Client: The target is a lipocalin-like domain-containing protein from Planctomycetia, or possibly one domain of it: MPAEFSNDASLVGCWRVEATDMIEGRTVSLIGGLPGEYVEFTDDGRYRVDLLDRRPSEGPFERVRSDFGPGLNFWIEGLESLITRCLYEIDGDSLTICIAGDYGPRPVAVRRDDDKLWCVKTFRRCERPRRRRK

The starting antibody Fv, numbered sequentially along each chain, is: VH: EVKLVESGGGLVKPGGSLKLSCAASGFTFSSKAMSWVRQTPEKRLEWVATITPLGSLVYSLDSVKGRFTFFRDNARNTLYLQMSSLRSEDTAMYFCSRREPFQGILYWGQGTLVTVSS VL: DVLMTQTPLSLPVGLGDQASISCRSSQSLQDEDNDNWLEWYLQKPGQSPKLLIYKASNRASGVPDRFSGSGSGTDFTLKISRVEAEDLGVYYCFQTMHLPYTFGGGTKLEIK

The predicted pose of the binder on its target:
């Protein structure tokens, strides 16, 4: 099941956060938190997040089929029972992801829901940022 | 061949400090989460912490938060555990370990002994 | 924290006997995909632990088929169909469903 959907070619590449829901003053940062942060999806099923003021993070992801549209699962490496479940939509260079907070069930629609902790993030396709030198 | 070799253990007094190291080889270190597991003199096993591949997130026991700092140097293929404010209950063999994704802890070092005694 | 209770604490056995070890958790280890995040490890004297079973019932690579895991939710069992001398040591269950991850207290398998 997981490997069947790990390589969606339209998803592969770099995406910069344009907007995000804030629920109780917080947002999901696993795949980029605030505008200007980015996530990269690779064709071998890994994601990498570059947060503005934190070190980058990465882990496995997979695309999954759902009755309500294409979905995503994200894992933190080494903590694989903690699954972040999403729905997503791609329209050209625009990516919208609805993320179930608190390791909850997959969203059934791409919309904010404070009671279910569904957070919507929008992204713009970008080129891979150059590595910063320190 | 995956190898994990711990070092830095020893005898310290309560309140003391130690820095543990784990030298890793045989795999792409920066692509793998790493964990510390300890075993008490009573042979009980206790998961201590997991650190993500790039070191950006650490999950650990509440009892060690504020006393233990977990970090990694991916350029040197080395995992670190800086311990401070050590207590007698921290006495244990400390194992460096790596989970196989979606399975379990497939790789363990031989351990390094930390003894906290007045 | 999830409490992991192993029984028995000590299991004397003859070579060639069947052995059965129980692990119970204070919370369900089953996720929404029906995977059970329960692992079994063997630690032989003087050695590091070795993974035997993951996700309750899957043998790790290189583990003989005389080892089998079963159970779901809160009740899990490790069975050894014919104990060999190399199987002696302490068996631990380990849950990775809920942080902090927790081990059972161990079951020592020994010759009677």
């Amino acid at each position: 099941m997981p490997a069947e959907f790990s390589n969606d070619a339209s998803l592969v590449g770099c995406w910069r956060v344009e907007a995000t829901d804030m629920i109780e003053g917080r947002t999901v940062s696993l795949i980029g938190g605030l505008p200007g942060e980015y996530v990269e999806f690779t064709d071998d099923g890994r994601y990498r997040v570059d947060l503005l003021d934190r070190r980058p993070s990465e882990g496995p992801f997979e695309r999954v089929r759902s009755d309500f549209g294409p979905g995503l699962n994200f894992w933190i490496e080494g903590l694989e029972s903690l699954i972040t479940r999403c729905l997503y939509e791609i329209d050209g260079d625009s990516l919208t992801i609805c993320i179930a907070g608190d390791y909850g069930p997959r969203p059934v629609a791409v919309r904010r829901d404070d009671d279910k902790l569904w957070c919507v993030k929008t992204f713009r396709r970008c080129e891979r940022p150059r590595r910063r030198r320190k | 061949e995956v190898k994990l070799v711990e070092s830095g253990g020893g005898l310290v007094k309560p309140g003391g400090s130690l820095k543990l190291s784990c030298a890793a080889s045989g795999f792409t270190f920066s692509s793998k989460a790493m964990s510390w597991v300890r075993q008490t003199p009573e042979k009980r096993l206790e998961w201590v912490a997991t650190i993500t591949p790039l070191g950006s997130l650490v999950y650990s026991l509440d009892s060690v938060k504020g006393r233990f700092t977990f970090f990694r140097d991916n350029a040197r293929n080395t995992l670190y555990l800086q311990m401070s404010s050590l207590r007698s209950e921290d006495t244990a063999m400390y194992f460096c370990s790596r989970r196989e994704p979606f399975q379990g802890i497939l790789y363990w070092g031989q351990g390094t002994l930390v003894t906290v005694s007045s | 924290d999830v409490l992991m209770t192993q029984t028995p604490l000590s299991l004397p056995v003859g070579l060639g006997d069947q052995a059965s070890i129980s692990c119970r958790s204070s919370q369900s280890l089953q996720d929404e995909d029906n995977d059970n995040w329960l692992e079994w490890y063997l630690q032989k004297p003087g050695q590091s632990p070795k993974l035997l079973i993951y996700k309750a019932s899957n043998r790790a690579s290189g583990v003989p088929d005389r080892f089998s895991g079963s159970g779901s939710g809160t009740d899990f069992t490790l069975k050894i169909s014919r104990v060999e001398a190399e199987d002696l040591g302490v068996y631990y269950c380990f849950q990775t469903m809920h942080l902090p991850y927790t081990f059972g207290g161990g079951t020592k398998l020994e010759i009677k």

Consultant: All structures and binding effects here are predicted by computation, not measured.

Client: The first trial is heavy-chain Y59Q, in CDR-H2, where the tyrosine rests against target Ile76 and Leu79. What happens?

Consultant: The substitution is predicted to be advantageous, so this becomes the parent sequence. Gln59 keeps only Leu79, and light-chain Glu32 loses its salt bridge to target Arg85. Those losses don't explain the gain.

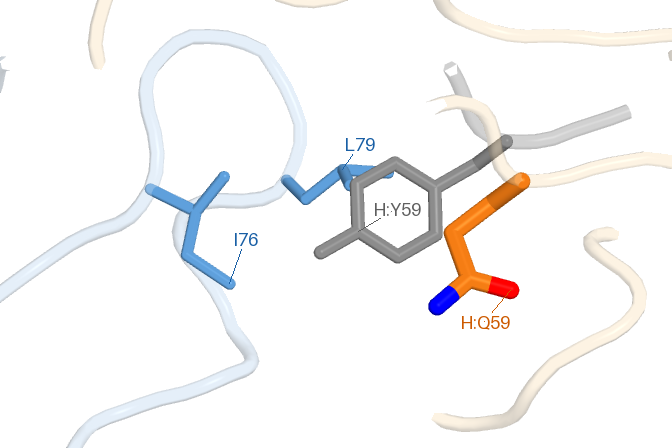
Heavy-chain Y59Q beside Ile76 and Leu79, with the old side chain gray, the new one orange and target residues blue. Dashes in these pictures mark polar contacts in a single prediction; the description keeps to bonds found in a majority of the models.

Client: Next come heavy-chain P101V and light-chain W37F. Pro101, in CDR-H3, grazes target Glu77 and Glu80, while Trp37, in CDR-L1, lies against Glu80 and Ser81.

Consultant: Together they are predicted to be damaging, and the parent sequence stays. Val101 remains peripheral and Phe37 loses Ser81. The smaller ring may cover this loop less well, despite new hydrogen bonds nearby.

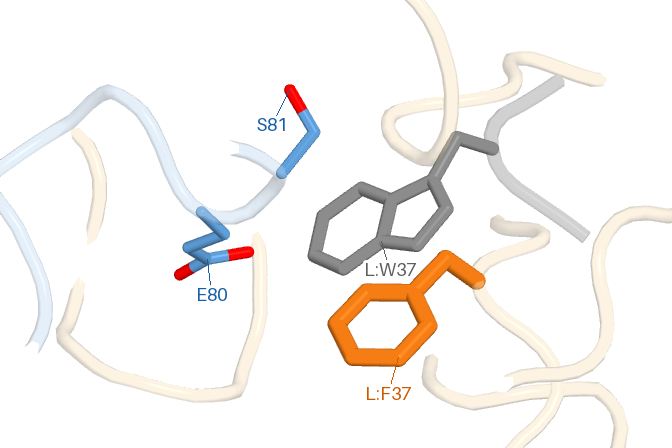
Light-chain W37F with target Glu80 and Ser81.

Client: What about heavy-chain R99K with light-chain M97K? Arg99, in CDR-H3, contacts target Gly78 and forms a salt bridge with Glu80. Met97, in CDR-L3, only brushes Ser81.

Consultant: This pair is predicted to be advantageous and is carried forward. Both lysines keep their predecessors' contacts, heavy-chain Phe102 reaches target Pro2, and light-chain Glu32 regains Arg85. Lysine evidently can supply the charge Glu80 pairs with, but neither substitution can be credited alone.

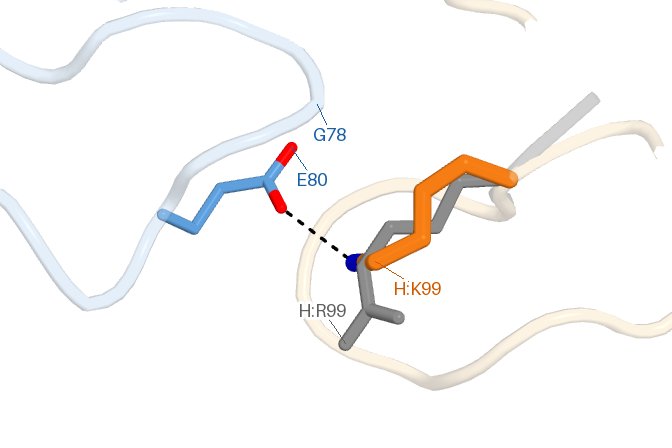
Heavy-chain R99K with target Gly78 and Glu80.

Client: And light-chain D35W, in CDR-L1, where the aspartate hardly meets target Met1?

Consultant: It is predicted to be tolerated, with essentially no change, so the parent sequence stands. Trp35 finds no stable partner, which probably leaves its bulk unused.

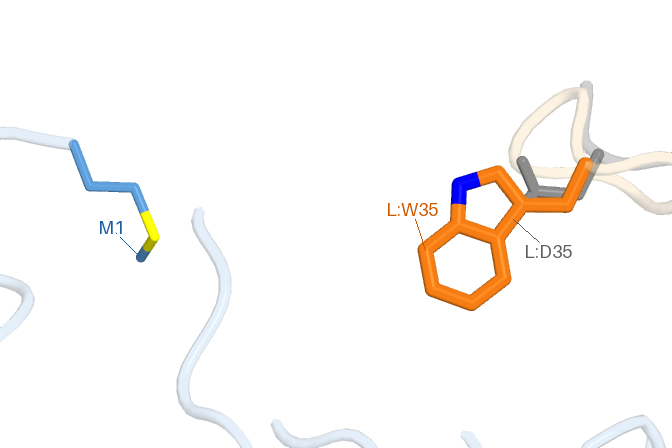
Light-chain D35W near target Met1.

Client: Another trial combines heavy-chain K99Y and light-chain E32Q. Lys99 sits on target Gly78 and pairs with Glu80. Glu32, in CDR-L1, touches Pro105 and is salt-bridged to Arg85.

Consultant: The combination is predicted to be damaging and is dropped. Tyr99 hydrogen-bonds to Glu80, and Gln32 still touches Arg85 and Pro105, but both salt bridges vanish. Neutral contacts seem a poor replacement for paired charges.

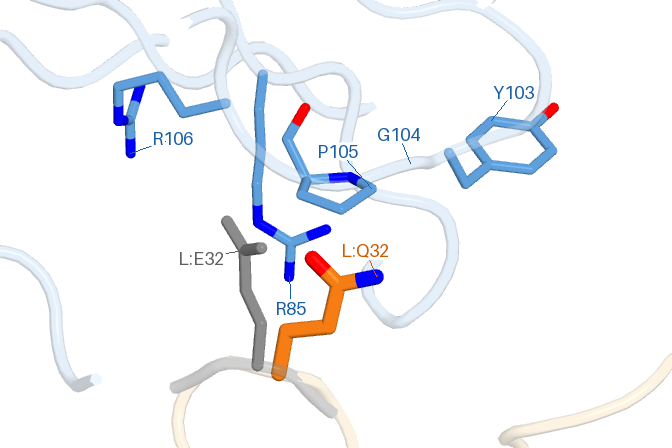
Light-chain E32Q among target Arg85, Pro105 and Arg106.

Client: Suppose heavy-chain K99E alone replaces that lysine beside target Gly78 and Glu80.

Consultant: That is predicted to be severely damaging, and Lys99 stays. No reliable bound arrangement emerges. A carboxylate here would probably repel Glu80.

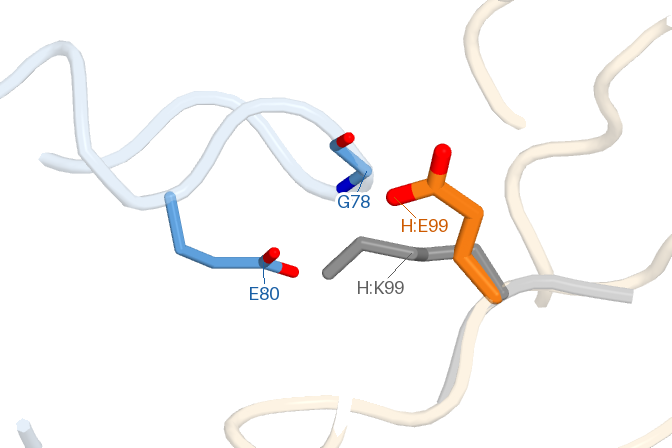
Heavy-chain K99E laid onto the parent sequence's pose, with target Gly78 and Glu80.

Client: How does heavy-chain K99T fare, at the same contact with target Gly78 and Glu80?

Consultant: It too is predicted to be severely damaging and is set aside, again without a dependable model of the complex. Threonine is short and neutral, so losing the lysine's reach and charge appears costly even without repulsion.

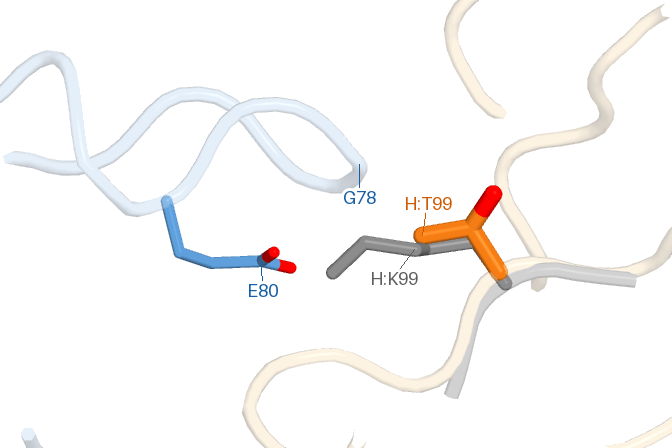
Heavy-chain K99T superimposed on the parent sequence's pose, beside target Gly78 and Glu80.

Client: Now take heavy-chain L54N and P101T. Leu54, in CDR-H2, leans on target Glu58, and Pro101 skims Glu77 and Glu80.

Consultant: Predicted to be advantageous, these both enter the parent sequence. Asn54 makes hydrogen bonds with target Arg55 and the Pro56 backbone, while Thr101 settles against both glutamates. Either could outweigh the contact lost between heavy-chain Ser56 and target Ser57.

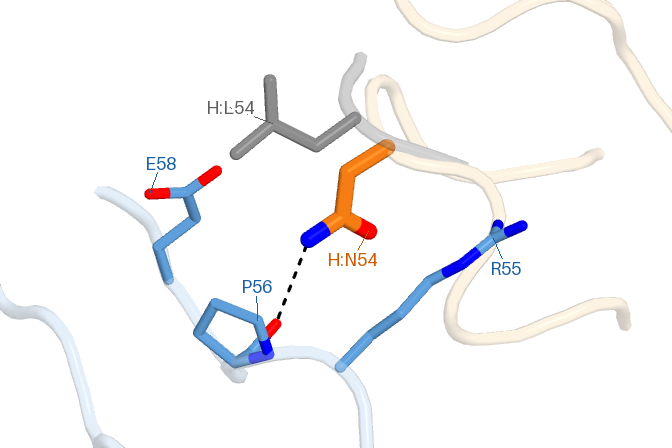
Heavy-chain L54N with target Arg55, Pro56 and Glu58.

Client: What of heavy-chain N54D plus light-chain Y101F? Asn54 bonds to target Arg55 and Pro56, and Tyr101, in CDR-L3, lies on Leu79.

Consultant: The parent sequence holds, as the pair is predicted to be damaging. Phe101 keeps Leu79, and Asp54 keeps Arg55 but loses Pro56. Aspartate's side chain cannot donate a hydrogen bond to a backbone carbonyl, which may matter, as may the missing tyrosine hydroxyl.

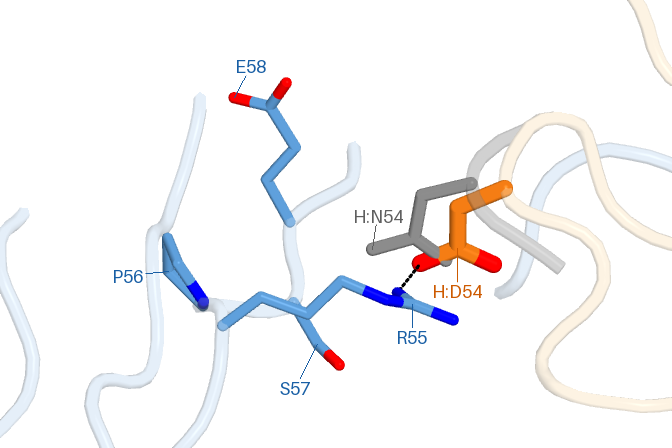
Heavy-chain N54D alongside target Arg55, Pro56, Ser57 and Glu58.

Client: Consider heavy-chain T101G and F102Y. Thr101 touches target Glu77 and Glu80. Phe102 covers Pro60, Trp75 and Glu80, with a backbone hydrogen bond to Glu80.

Consultant: This trial is predicted to be damaging, so neither is kept. Gly101 scarcely reaches Glu80, and Tyr102 loses Pro60, Trp75 and the hydrogen bond. Leaving that hydrophobic patch uncovered is a likely cost.

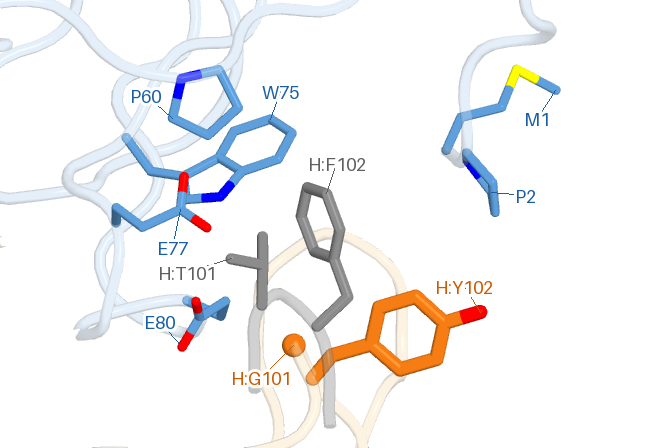
Heavy-chain T101G and F102Y near target Pro60, Trp75, Glu77 and Glu80.

Client: And heavy-chain T101M with F102P, again replacing the threonine on target Glu77 and Glu80 and the phenylalanine on Pro60, Trp75 and Glu80?

Consultant: These are predicted to be advantageous, giving a new parent sequence. Pro102 has no lasting contact, but Met101 spans Pro60, Trp75, Glu77, Gly78 and Glu80. Some hydrogen bonds shift or disappear elsewhere. The long, flexible methionine seems to take over the phenylalanine's role, though proline may help shape the loop.

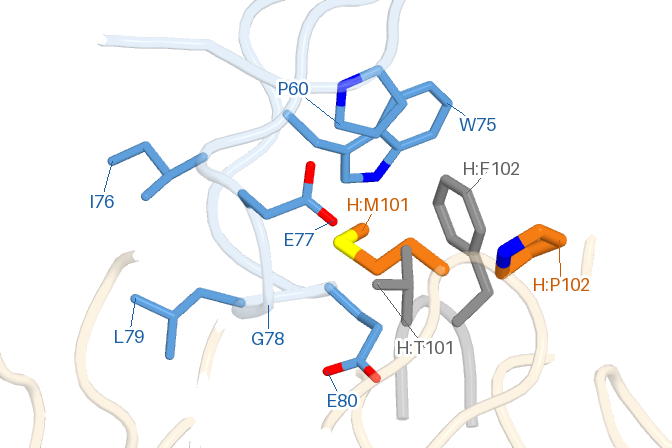
Heavy-chain T101M and F102P with target Pro60 and the stretch from Trp75 to Glu80.

Client: Then there are light-chain D33E and T96R. Asp33, in CDR-L1, hydrogen-bonds to target Asn73 and pairs with Arg85 and Arg106, close to Glu62. Thr96, in CDR-L3, touches Glu80 and bonds backbone to backbone with Ser81.

Consultant: They are predicted to be strongly damaging and are discarded. No credible pose results. The longer acid might disturb the charge network, or arginine might crowd the loop.

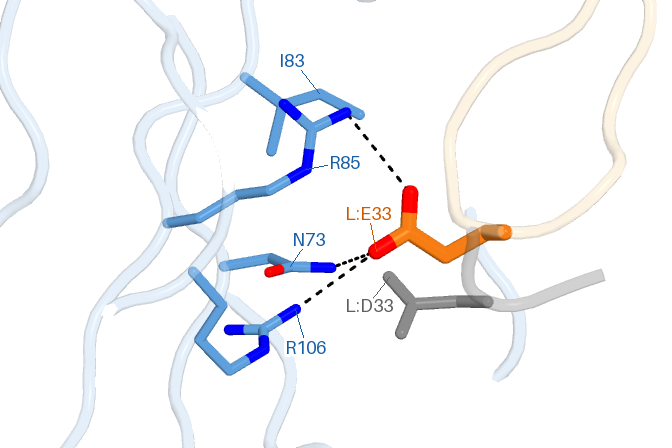
Light-chain D33E with target Asn73, Ile83, Arg85 and Arg106.

Client: How about heavy-chain A33S and light-chain K97L? Ala33, in CDR-H1, abuts target Glu77, and Lys97 barely meets Ser81.

Consultant: The change is predicted to be damaging, leaving the parent sequence in place. Both positions keep their contacts, so the cause is unclear, although light-chain Trp37 loses target Trp75.

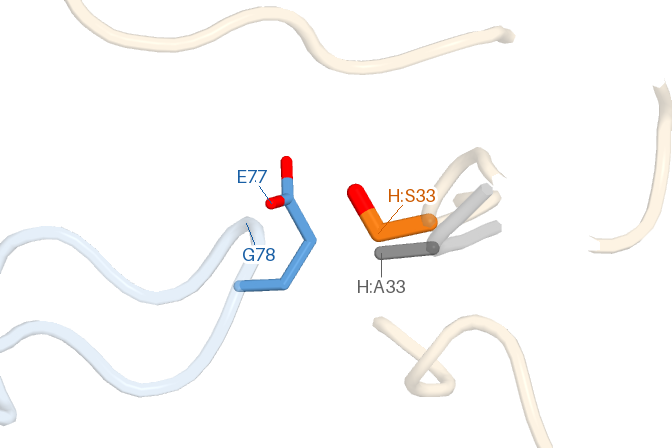
Heavy-chain A33S beside target Glu77 and Gly78.

Client: What do light-chain T96S and L99I do? Thr96 holds target Glu80 and Ser81, and Leu99, also in CDR-L3, rests on Leu82.

Consultant: Conservative as they look, they are predicted to be very damaging and are not adopted. The complex cannot be modelled with confidence. Both trials altering Thr96 fare badly, suggesting a close fit there, but each includes another substitution.

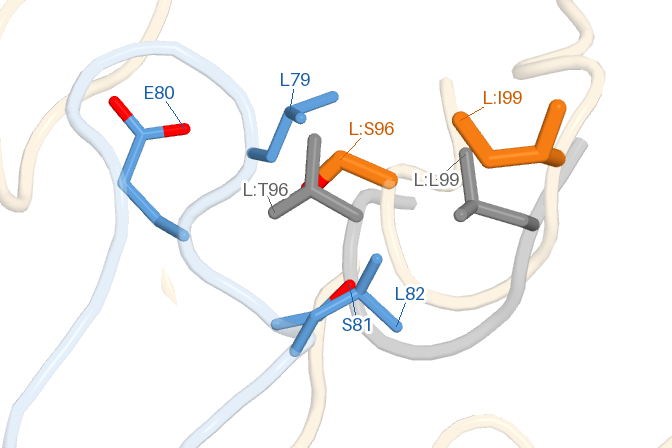
Light-chain T96S and L99I with target Leu79, Glu80, Ser81 and Leu82.

Client: Which design is best overall?

Consultant: The one with heavy-chain L54N, Y59Q, R99K, P101M and F102P, plus light-chain M97K. It is predicted to bind far better than the start, with a confidently modelled interface: VH: EVKLVESGGGLVKPGGSLKLSCAASGFTFSSKAMSWVRQTPEKRLEWVATITPNGSLVQSLDSVKGRFTFFRDNARNTLYLQMSSLRSEDTAMYFCSRKEMPQGILYWGQGTLVTVSS VL: DVLMTQTPLSLPVGLGDQASISCRSSQSLQDEDNDNWLEWYLQKPGQSPKLLIYKASNRASGVPDRFSGSGSGTDFTLKISRVEAEDLGVYYCFQTKHLPYTFGGGTKLEIK

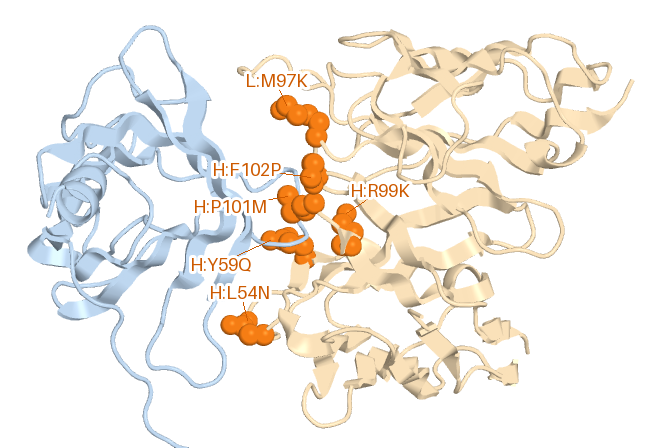
The whole final complex, target pale blue and binder pale orange, with side chains that differ from the start as orange spheres.

Client: So what does this target want from a binder?

Consultant: The predictions favor a close grip on its loop from Ile76 to Leu82. The clearest need is a long, positive side chain at heavy-chain 99, facing target Glu80. They also favor hydrophobic cover for target Pro60 and Trp75, here from heavy-chain Met101, and a neutral hydrogen-bonding residue at heavy-chain 54.

Light-chain Asp31, Glu32 and Asp33 supply acids for the target's Arg85 and Arg106 patch, while light-chain Trp37, Thr96, Leu99 and Tyr101 line the central loop. These look worth preserving, though Asp31 is untested and the others change only in pairs. Avoid acidic or short neutral residues at heavy-chain 99, stripping the cover from target Pro60 and Trp75, and assuming that similar side chains are interchangeable in CDR-L3.